# Reshaping a minibinder against XerD

The surface covered by this 70-residue minibinder spanned several helices near the N-terminus of the site-specific recombinase XerD and reached into its C-terminal portion. It mixed nonpolar patches with positively charged side chains. All structures and outcomes described here were computed, not measured.

Target sequence: MKIKPILASRDTRKKVRTYLAATQAKNTQLAYRSDIAHFLESGGKIPATPHCVASYLAVHANTLSLATLNRRVVAIGHAHKDKGFASPTRSALVTDTLRGIRRINGSKQRQVMPLLKTDLVKITRKLTGLIGLRDKALLLIGFAGAFRRSELVALQVEDVRFVTEGVLIQMRRSKTDQNGIGRNVAIPYTNGRQCPVQALKLWLKKSAIKTGTLFRRMNRFEQITDYGLCAASVALIIKQRVAEVGLNPKQYSGHSLRAGLVTSAAKAGVSCWKIRQQTAHKSDVMLQRYIRDGQLFHNNAVSKIW

Starting binder: SLRAYAIDTLQALINAADESEDDDDEVFEGAREFVAIILAGGGEDANEFMQLSKDELKEVLKVMYEVFQE

Predicted starting complex, target first:
């Protein structure tokens, strides 16, 4: 039985209306209760002071997205209104806290655990089956190329060229590429069983994919579909696979692959400019932070004094 | 009211999605959760809603907003 994507292009509006007609009021209450439960479990209460709400937002600013924080503020405000209390969420303290979080998080990425090369080896060693081959190639190529999730899922077989030294991957220009320049990412053969290039070769051989999207969705019968993975699926795969080796999936995301390359390279003493070359400078502030964290013990002042 | 909560939440999520310059879908995890709860309620399709791309998510949010306005 074929599983259709929910958002097959030209009937999205009809499908959304069908879902909402069947379940709208019940599910809206569920969402509202979930938002308020999180606030209460974090030590909040209703009625809340503006300070209480602002503290809640600040405590979670490093772990929840701005979209999630805005959603929580809306829920807290409505909970107060529904009980006849003045809403604290309209206060300057709360609105300024959100504005401050937006400014800070806009200048640095949300903190995630880097998926280090050593962790990646543990994960990929255990992967089996056709889905395991896909996930092994996905994780190893994503790590070695320092690809963003959106770049990784957009890769086409036609963009991949195997050479004596490894693989060259041509990155397509974006739909709004103002510079008009794509880029090439080189991934060399590595020693050992977890070589990204060998994993990609084996995936292509076993999947028999000859054209089109490199990494594809599989149905529940482990058959490759015509549909590519979406960027959100990369994060879910990372979370699943880290959980299988005893790591906390809540600490990992799609950024973990890119952060993992940067951190692992910094620990190995690779220069900043070489790391930037591989990562293509997307987040200079984030890169600087990961380099510093990876080098905290390198030439440490304590070691120099003692 | 619940309807007003949903409309205000959808507006906030649409604004956040339109203002983001980043294609990294992790900043929209809260929006996907809301969509999954409203449309699937924790049912079998919730996982598919958690996999929406940024462009798909924007389209779904706007359609939901329109429906709640009716």
């Amino acid at each position: 039985m074929k599983i259709k994507p929910i958002l097959a292009s030209r009937d999205t509006r009809k499908k959304v209306r069908t879902y909402l007609a069947a379940t709208q009021a019940k599910n809206t209450q569920l969402a509202y209760r979930s938002d308020i439960a999180h606030f209460l479990e974090s030590g909040g209460k209703i009625p809340a002071t503006p300070h209480c709400v602002a503290s809640y937002l600040a405590v979670h600013a490093n772990t929840l997205s701005l979209a999630t924080l805005n959603r929580r503020v809306v829920a807290i405000g409505h909970a107060h209104k529904d009980k006849g209390f003045a809403s604290p969420t309209r206060s300057a303290l709360v609105t300024d806290t959100l504005r401050g979080i937006r400014r800070i998080n806009g200048s640095k990425q949300r903190q995630v655990m880097p998926l280090l090369k050593t962790d990646l080896v543990k994960i990929t060693r255990k992967l089996t089956g056709l889905i395991g081959l896909r996930d092994k190639a996905l994780l190893l190529i994503g790590f070695a190329g320092a690809f963003r999730r959106s770049e990784l899922v957009a890769l086409q077989v036609e963009d991949v060229r195997f050479v004596t030294e490894g693989v060259l991957i041509q990155m397509r220009r974006s739909k709004t590429d103002q510079n008009g320049i794509g880029r090439n990412v080189a991934i060399p053969y590595t020693n050992g069983r977890q070589c990204p290039v060998q994993a990609l070769k084996l995936w292509l051989k076993k999947s028999a994919i000859k054209t089109g999207t490199l990494f594809r969705r599989m149905n529940r019968f482990e058959q490759i579909t015509d549909y590519g993975l979406c960027a959100a699926s990369v994060a879910l795969i990372i979370k699943q696979r880290v959980a299988e080796v005893g790591l906390n999936p809540k600490q990992y995301s799609g950024h973990s692959l890119r952060a993992g390359l940067v951190t692992s390279a910094a620990k190995a003493g690779v220069s900043c400019w070489k790391i930037r070359q591989q990562t293509a400078h997307k987040s200079d502030v984030m890169l600087q932070r990961y380099i510093r964290d990876g080098q905290l013990f390198h030439n440490n002042a304590v070691s120099k004094i003692w | 009211s619940l309807r007003a909560y949903a409309i205000d939440t959808l507006q906030a999520l649409i604004n956040a999605a339109d203002e983001s310059e980043d294609d990294d879908d992790e900043v929209f995890e809260g929006a996907r959760e809301f969509v999954a709860i409203i449309l699937a309620g924790g049912g079998e399709d919730a996982n598919e809603f958690m996999q929406l791309s940024k462009d798909e998510l924007k389209e779904v949010l706007k359609v939901m907003y329109e429906v709640f306005q009716e």

Each design mutated the reference, meaning the best binder so far, initially the starting sequence.

## Design 1

The binder received glutamine in place of Leu13, serine for Glu26, tryptophan for Glu33 and glutamate for Phe34. The originals contacted target Ala67, Ser253 and Arg71.

Modeling suggested much looser binding, with no reliable pose. Losing both a salt bridge and aromatic packing at target Arg71 may have contributed.

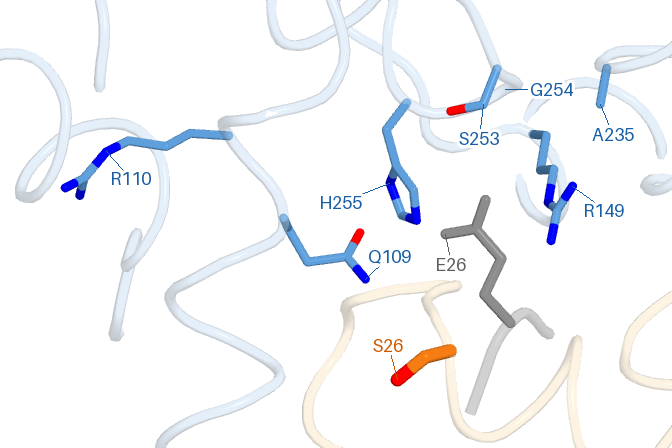
Serine (orange) in place of Glu26 (gray), with target Ser253 and His255 (blue). Dashes in these pictures mark polar contacts in a single prediction; the text follows the consensus of the predictions, so the two can differ.

## Design 2

Tyrosine went in place of Glu26 and Glu70, threonine replaced Leu39, and lysine replaced Glu48. The originals touched target Ser253, Arg17, Tyr19, Leu20 and Ile6.

This variant was predicted to bind more weakly than the reference. Binder Tyr26 reached target Leu64, but position 39 lost target Leu20 and position 70 its salt bridge, perhaps outweighing that gain.

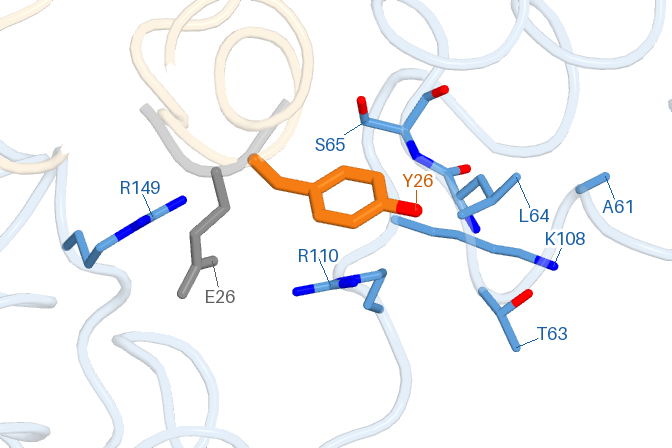
Tyrosine in place of Glu26, with target Leu64, Ser65 and Arg110.

## Design 3

Threonine stood in place of Ser1, asparagine for Tyr5, serine for Asp24 and lysine for Ile37. Ser1 was peripheral; the others' target partners included Tyr32, His255 and Leu30, respectively.

With these mutations, binding was expected to weaken sharply. No dependable pose emerged, possibly because asparagine could not replace the tyrosine's extensive packing.

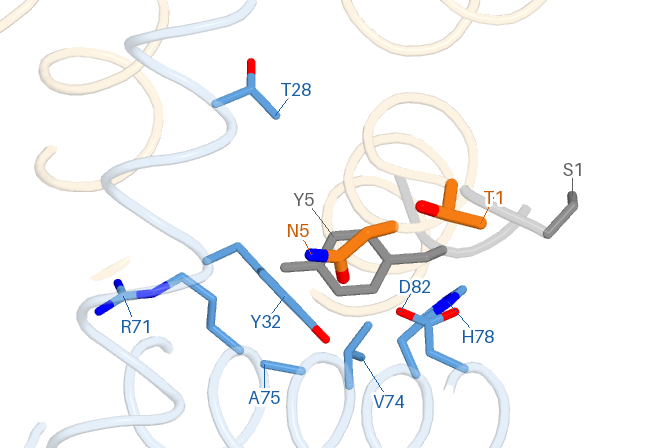
Asparagine in place of Tyr5 and threonine in place of Ser1, with target Tyr32 and His78.

## Design 4

Asparagine in place of Tyr5 returned, with glutamine for Asp22, histidine for Asp24 and serine for Gln51. Tyr5 hydrogen-bonded to target Asp35, Asp22 grazed target Arg148, and the others contacted target His255 and Ser233.

The model suggested far looser binding and left the pose unresolved. Suspicion again fell on losing Tyr5, although both designs also replaced binder Asp24.

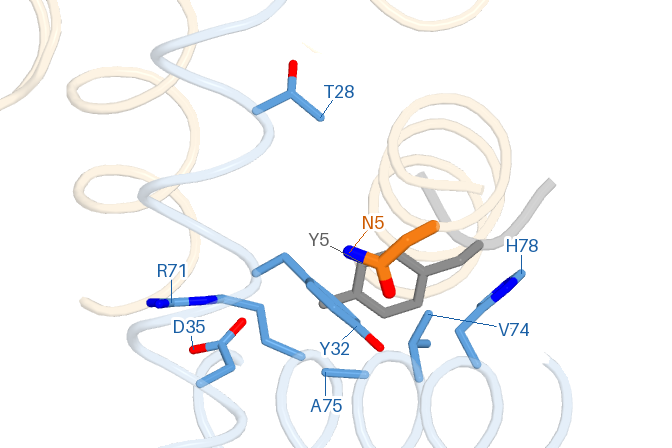
Asparagine in place of Tyr5, with target Tyr32, Asp35 and His78.

## Design 5

This design put serine in place of Asp24, glutamine for Gly30, isoleucine for Leu39 and valine for Gly41. Gly30's backbone hydrogen-bonded to target Thr68 and Arg71; the others lay by target His255, Tyr19 and Asn27.

Predicted binding was much weaker, without a trustworthy pose. Larger side chains may not have fitted where the glycines sat.

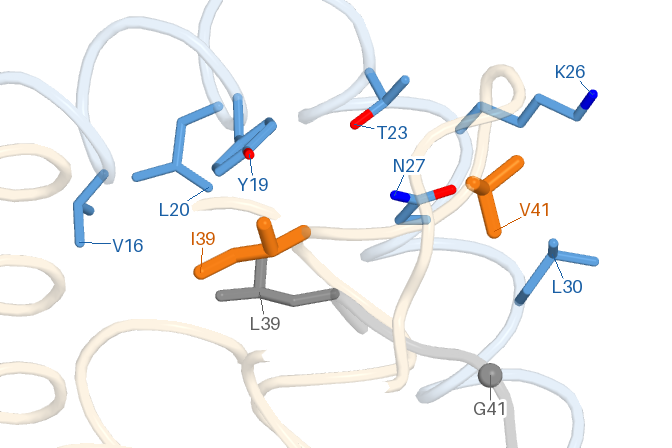
Isoleucine in place of Leu39 and valine in place of Gly41, with target Tyr19, Leu20 and Asn27.

## Design 6

Lysine went in place of Asp24 and Arg32, leucine replaced Glu59, and methionine replaced Val67. Arg32 skimmed the target; the others packed against target His255, Thr12, Arg17 and Leu20.

With these changes, binding was expected to weaken. The pose was too uncertain to reveal why.

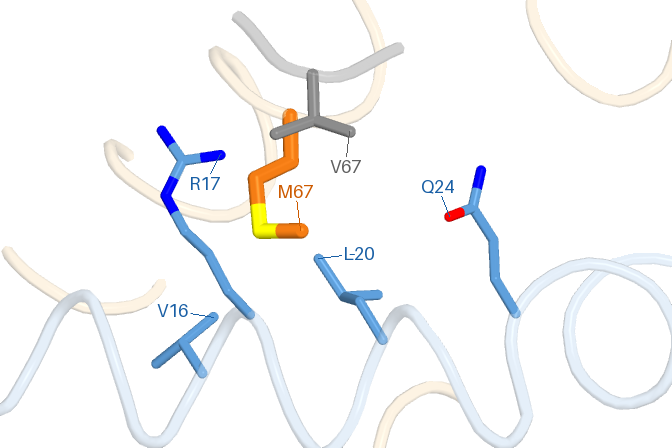
Methionine in place of Val67, with target Arg17 and Leu20.

## Design 7

Arginine stood in place of Leu2 and Ala4, alanine for Asp24 and serine for Glu70. Ala4 grazed target His78; the others contacted target Gln29, Tyr32, His255 and Arg17.

The modeled complex suggested essentially unchanged binding, and the reference stayed. In a shifted pose, binder Arg2 formed a salt bridge with target Asp82, perhaps offsetting the one lost with target Arg17.

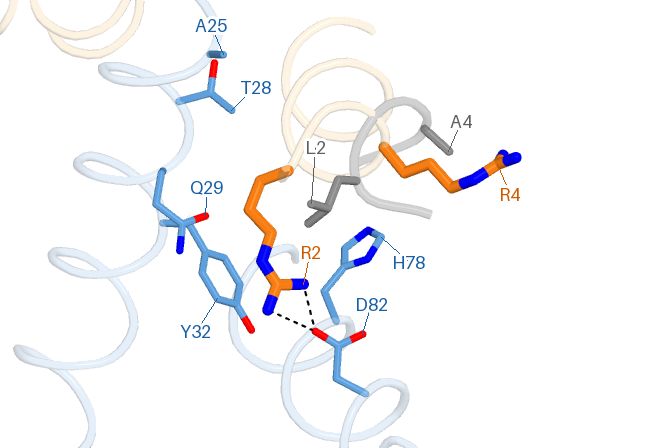
Arginine in place of Leu2 and Ala4, with target Tyr32, His78 and Asp82.

## Design 8

The binder received leucine in place of Ala16, proline for Glu26, asparagine for Val27 and aspartate for Asn47. Glu26 and Val27 hydrogen-bonded to target Ser253 and Ser65; the others brushed target Ala67 and Leu236.

This variant was predicted to bind far more strongly and became the reference. Binder Leu16 packed against target Leu66 and Ala67, whose backbone hydrogen-bonded with binder Asn27. Binder Pro26 rested on target Gln109, while Asp47 had no lasting partner. Pairing nonpolar cover with backbone hydrogen bonds plausibly helped, though no mutation was tested alone.

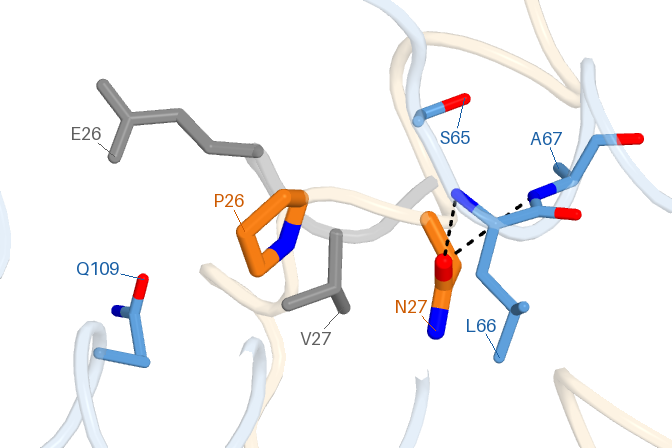
Proline in place of Glu26 and asparagine in place of Val27, with target Leu66, Ala67 and Gln109, the old binder overlaid on the new pose.

## Design 9

Isoleucine went in place of Ala12, with valine for Phe28, methionine for Leu61 and lysine for Tyr65. Only Ala12 reached the target, lightly, at its Asn70.

With these mutations, binding was expected to improve, and all were carried forward. Binder Ile12 packed against target Asn70, and binder Asp23 gained a hydrogen bond to target Ser150. Isoleucine may have filled a gap, while the other mutations, still without steady contacts, could have acted through the fold.

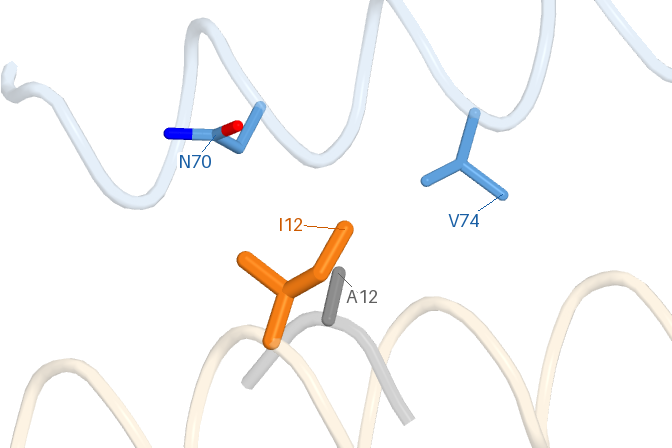
Isoleucine in place of Ala12, with target Asn70 and Val74.

## Design 10

Arginine stood in place of Leu13, proline for Asp18, asparagine for Asp25 and tyrosine for Phe68. Asp18 lacked a consistent partner; the others contacted target Ala67, Gln109 and Leu20.

Modeling suggested much looser binding than the reference, with no credible pose. Proline may have disrupted the first helix, and arginine seemed ill suited to a nonpolar contact.

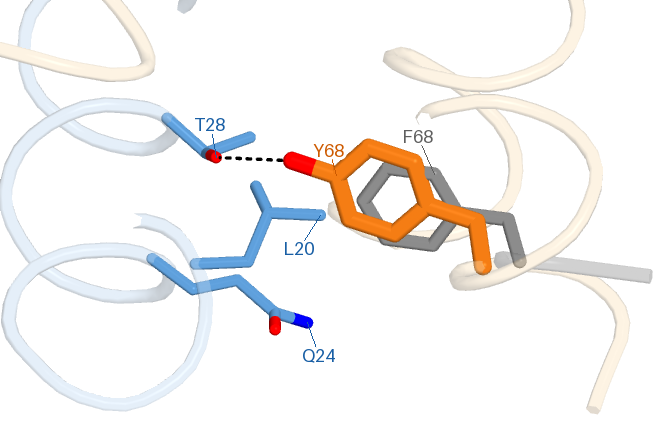
Tyrosine in place of Phe68, with target Leu20 and Gln24.

## Design 11

Histidine went in place of Leu2 and Glu21, isoleucine replaced Leu39, and valine replaced Glu56. Their target partners had included Tyr32, Arg148, Leu20 and Leu7, respectively.

This variant was predicted to bind more weakly. Of those contacts, only the one with target Leu7 survived, so several losses probably added up.

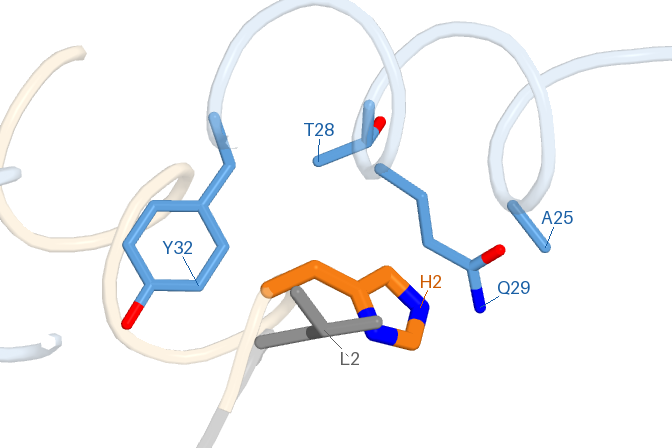
Histidine in place of Leu2, with target Thr28, Gln29 and Tyr32.

## Design 12

The binder received leucine in place of Asp8 and Ala31, glutamate for Asp22 and tryptophan for Asn27. Ala31 grazed target Ala67; the others hydrogen-bonded to target His78, His255 and the Leu66–Ala67 backbone.

With these changes, binding was expected to weaken greatly. Those hydrogen bonds vanished, and new packing and a salt bridge from binder Glu22 to target Arg148 apparently could not compensate.

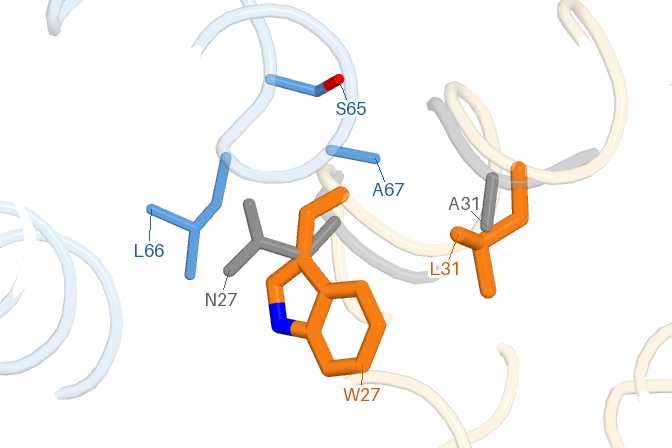
Tryptophan in place of Asn27 and leucine in place of Ala31, with target Leu66 and Ala67.

## Design 13

Phenylalanine stood in place of Glu21, histidine for Asp25, tyrosine for Gln51 and tryptophan for Val67. The acidic pair hydrogen-bonded to target Arg148 and Gln109, Gln51 was peripheral, and Val67 lay against target Arg17 and Leu20.

The modeled complex suggested far looser binding. Binder Trp67 additionally reached target Gln24, but both mutated loop residues disengaged, a likely cost.

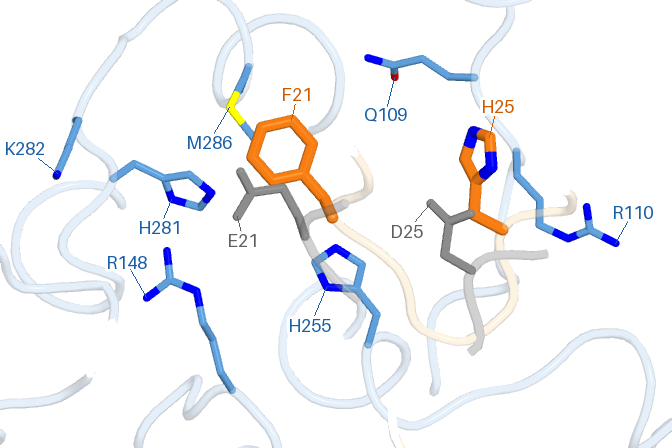
Phenylalanine in place of Glu21 and histidine in place of Asp25, with target Gln109 and Arg148.

## Design 14

Proline went in place of Glu48 and Glu66, leucine replaced Gln51, and asparagine replaced Ser53. Only Glu66 had a firm contact, a salt bridge with target Arg13.

This variant was predicted to bind much more weakly. The bridge disappeared and the pose shifted, perhaps because the prolines distorted their helices.

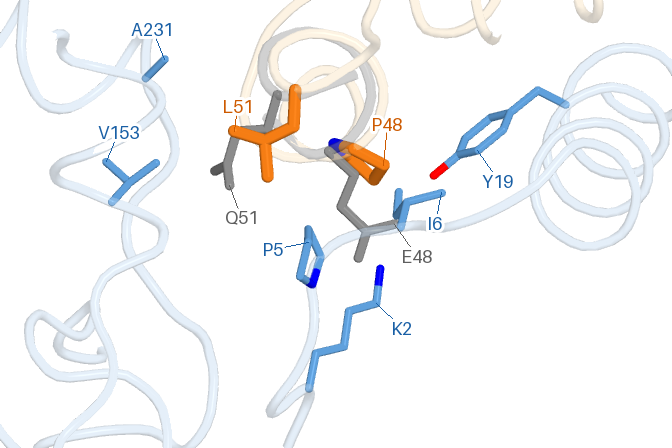
Leucine in place of Gln51 and proline in place of Glu48, with target Ile6 and Tyr19, the old binder overlaid on the new pose.

## What the predictions favored

Design 9, which also carried the mutations of design 8, was best overall, with far stronger predicted binding than the start and a confidently modeled interface.

Final binder: SLRAYAIDTLQILINLADESEDDDDPNVEGAREFVAIILAGGGEDADEFMQLSKDELKEVMKVMKEVFQE

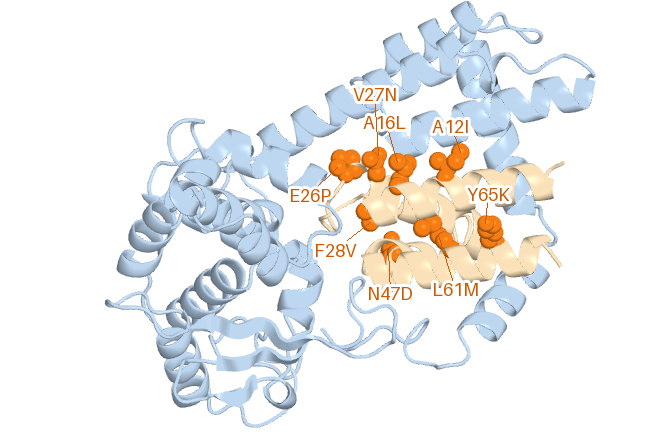
The final complex, with the target pale blue, the binder pale orange and mutated side chains as orange spheres.

On the binder's first helix, the predictions favored aromatic Tyr5 against target Tyr32 and His78, polar Asp8 beside that histidine, and aliphatic side chains at 12, 13 and 16 over target Asn70, Ala67 and Leu66. They also favored an acidic loop at binder 21–25 near target Arg148 and Arg149, followed by proline and a compact hydrogen-bonding residue at 27.

Further along, nonpolar binder residues 39, 49, 63, 67 and 68 covered target Ile6, Val16, Tyr19 and Leu20, while binder Glu66 and Glu70 paired with target Arg13 and Arg17.

The predictions disfavored designs that put prolines within helices, enlarged interface glycines or traded hydrogen bonds for bulk. Because mutations always came in groups, each preference remained an inference.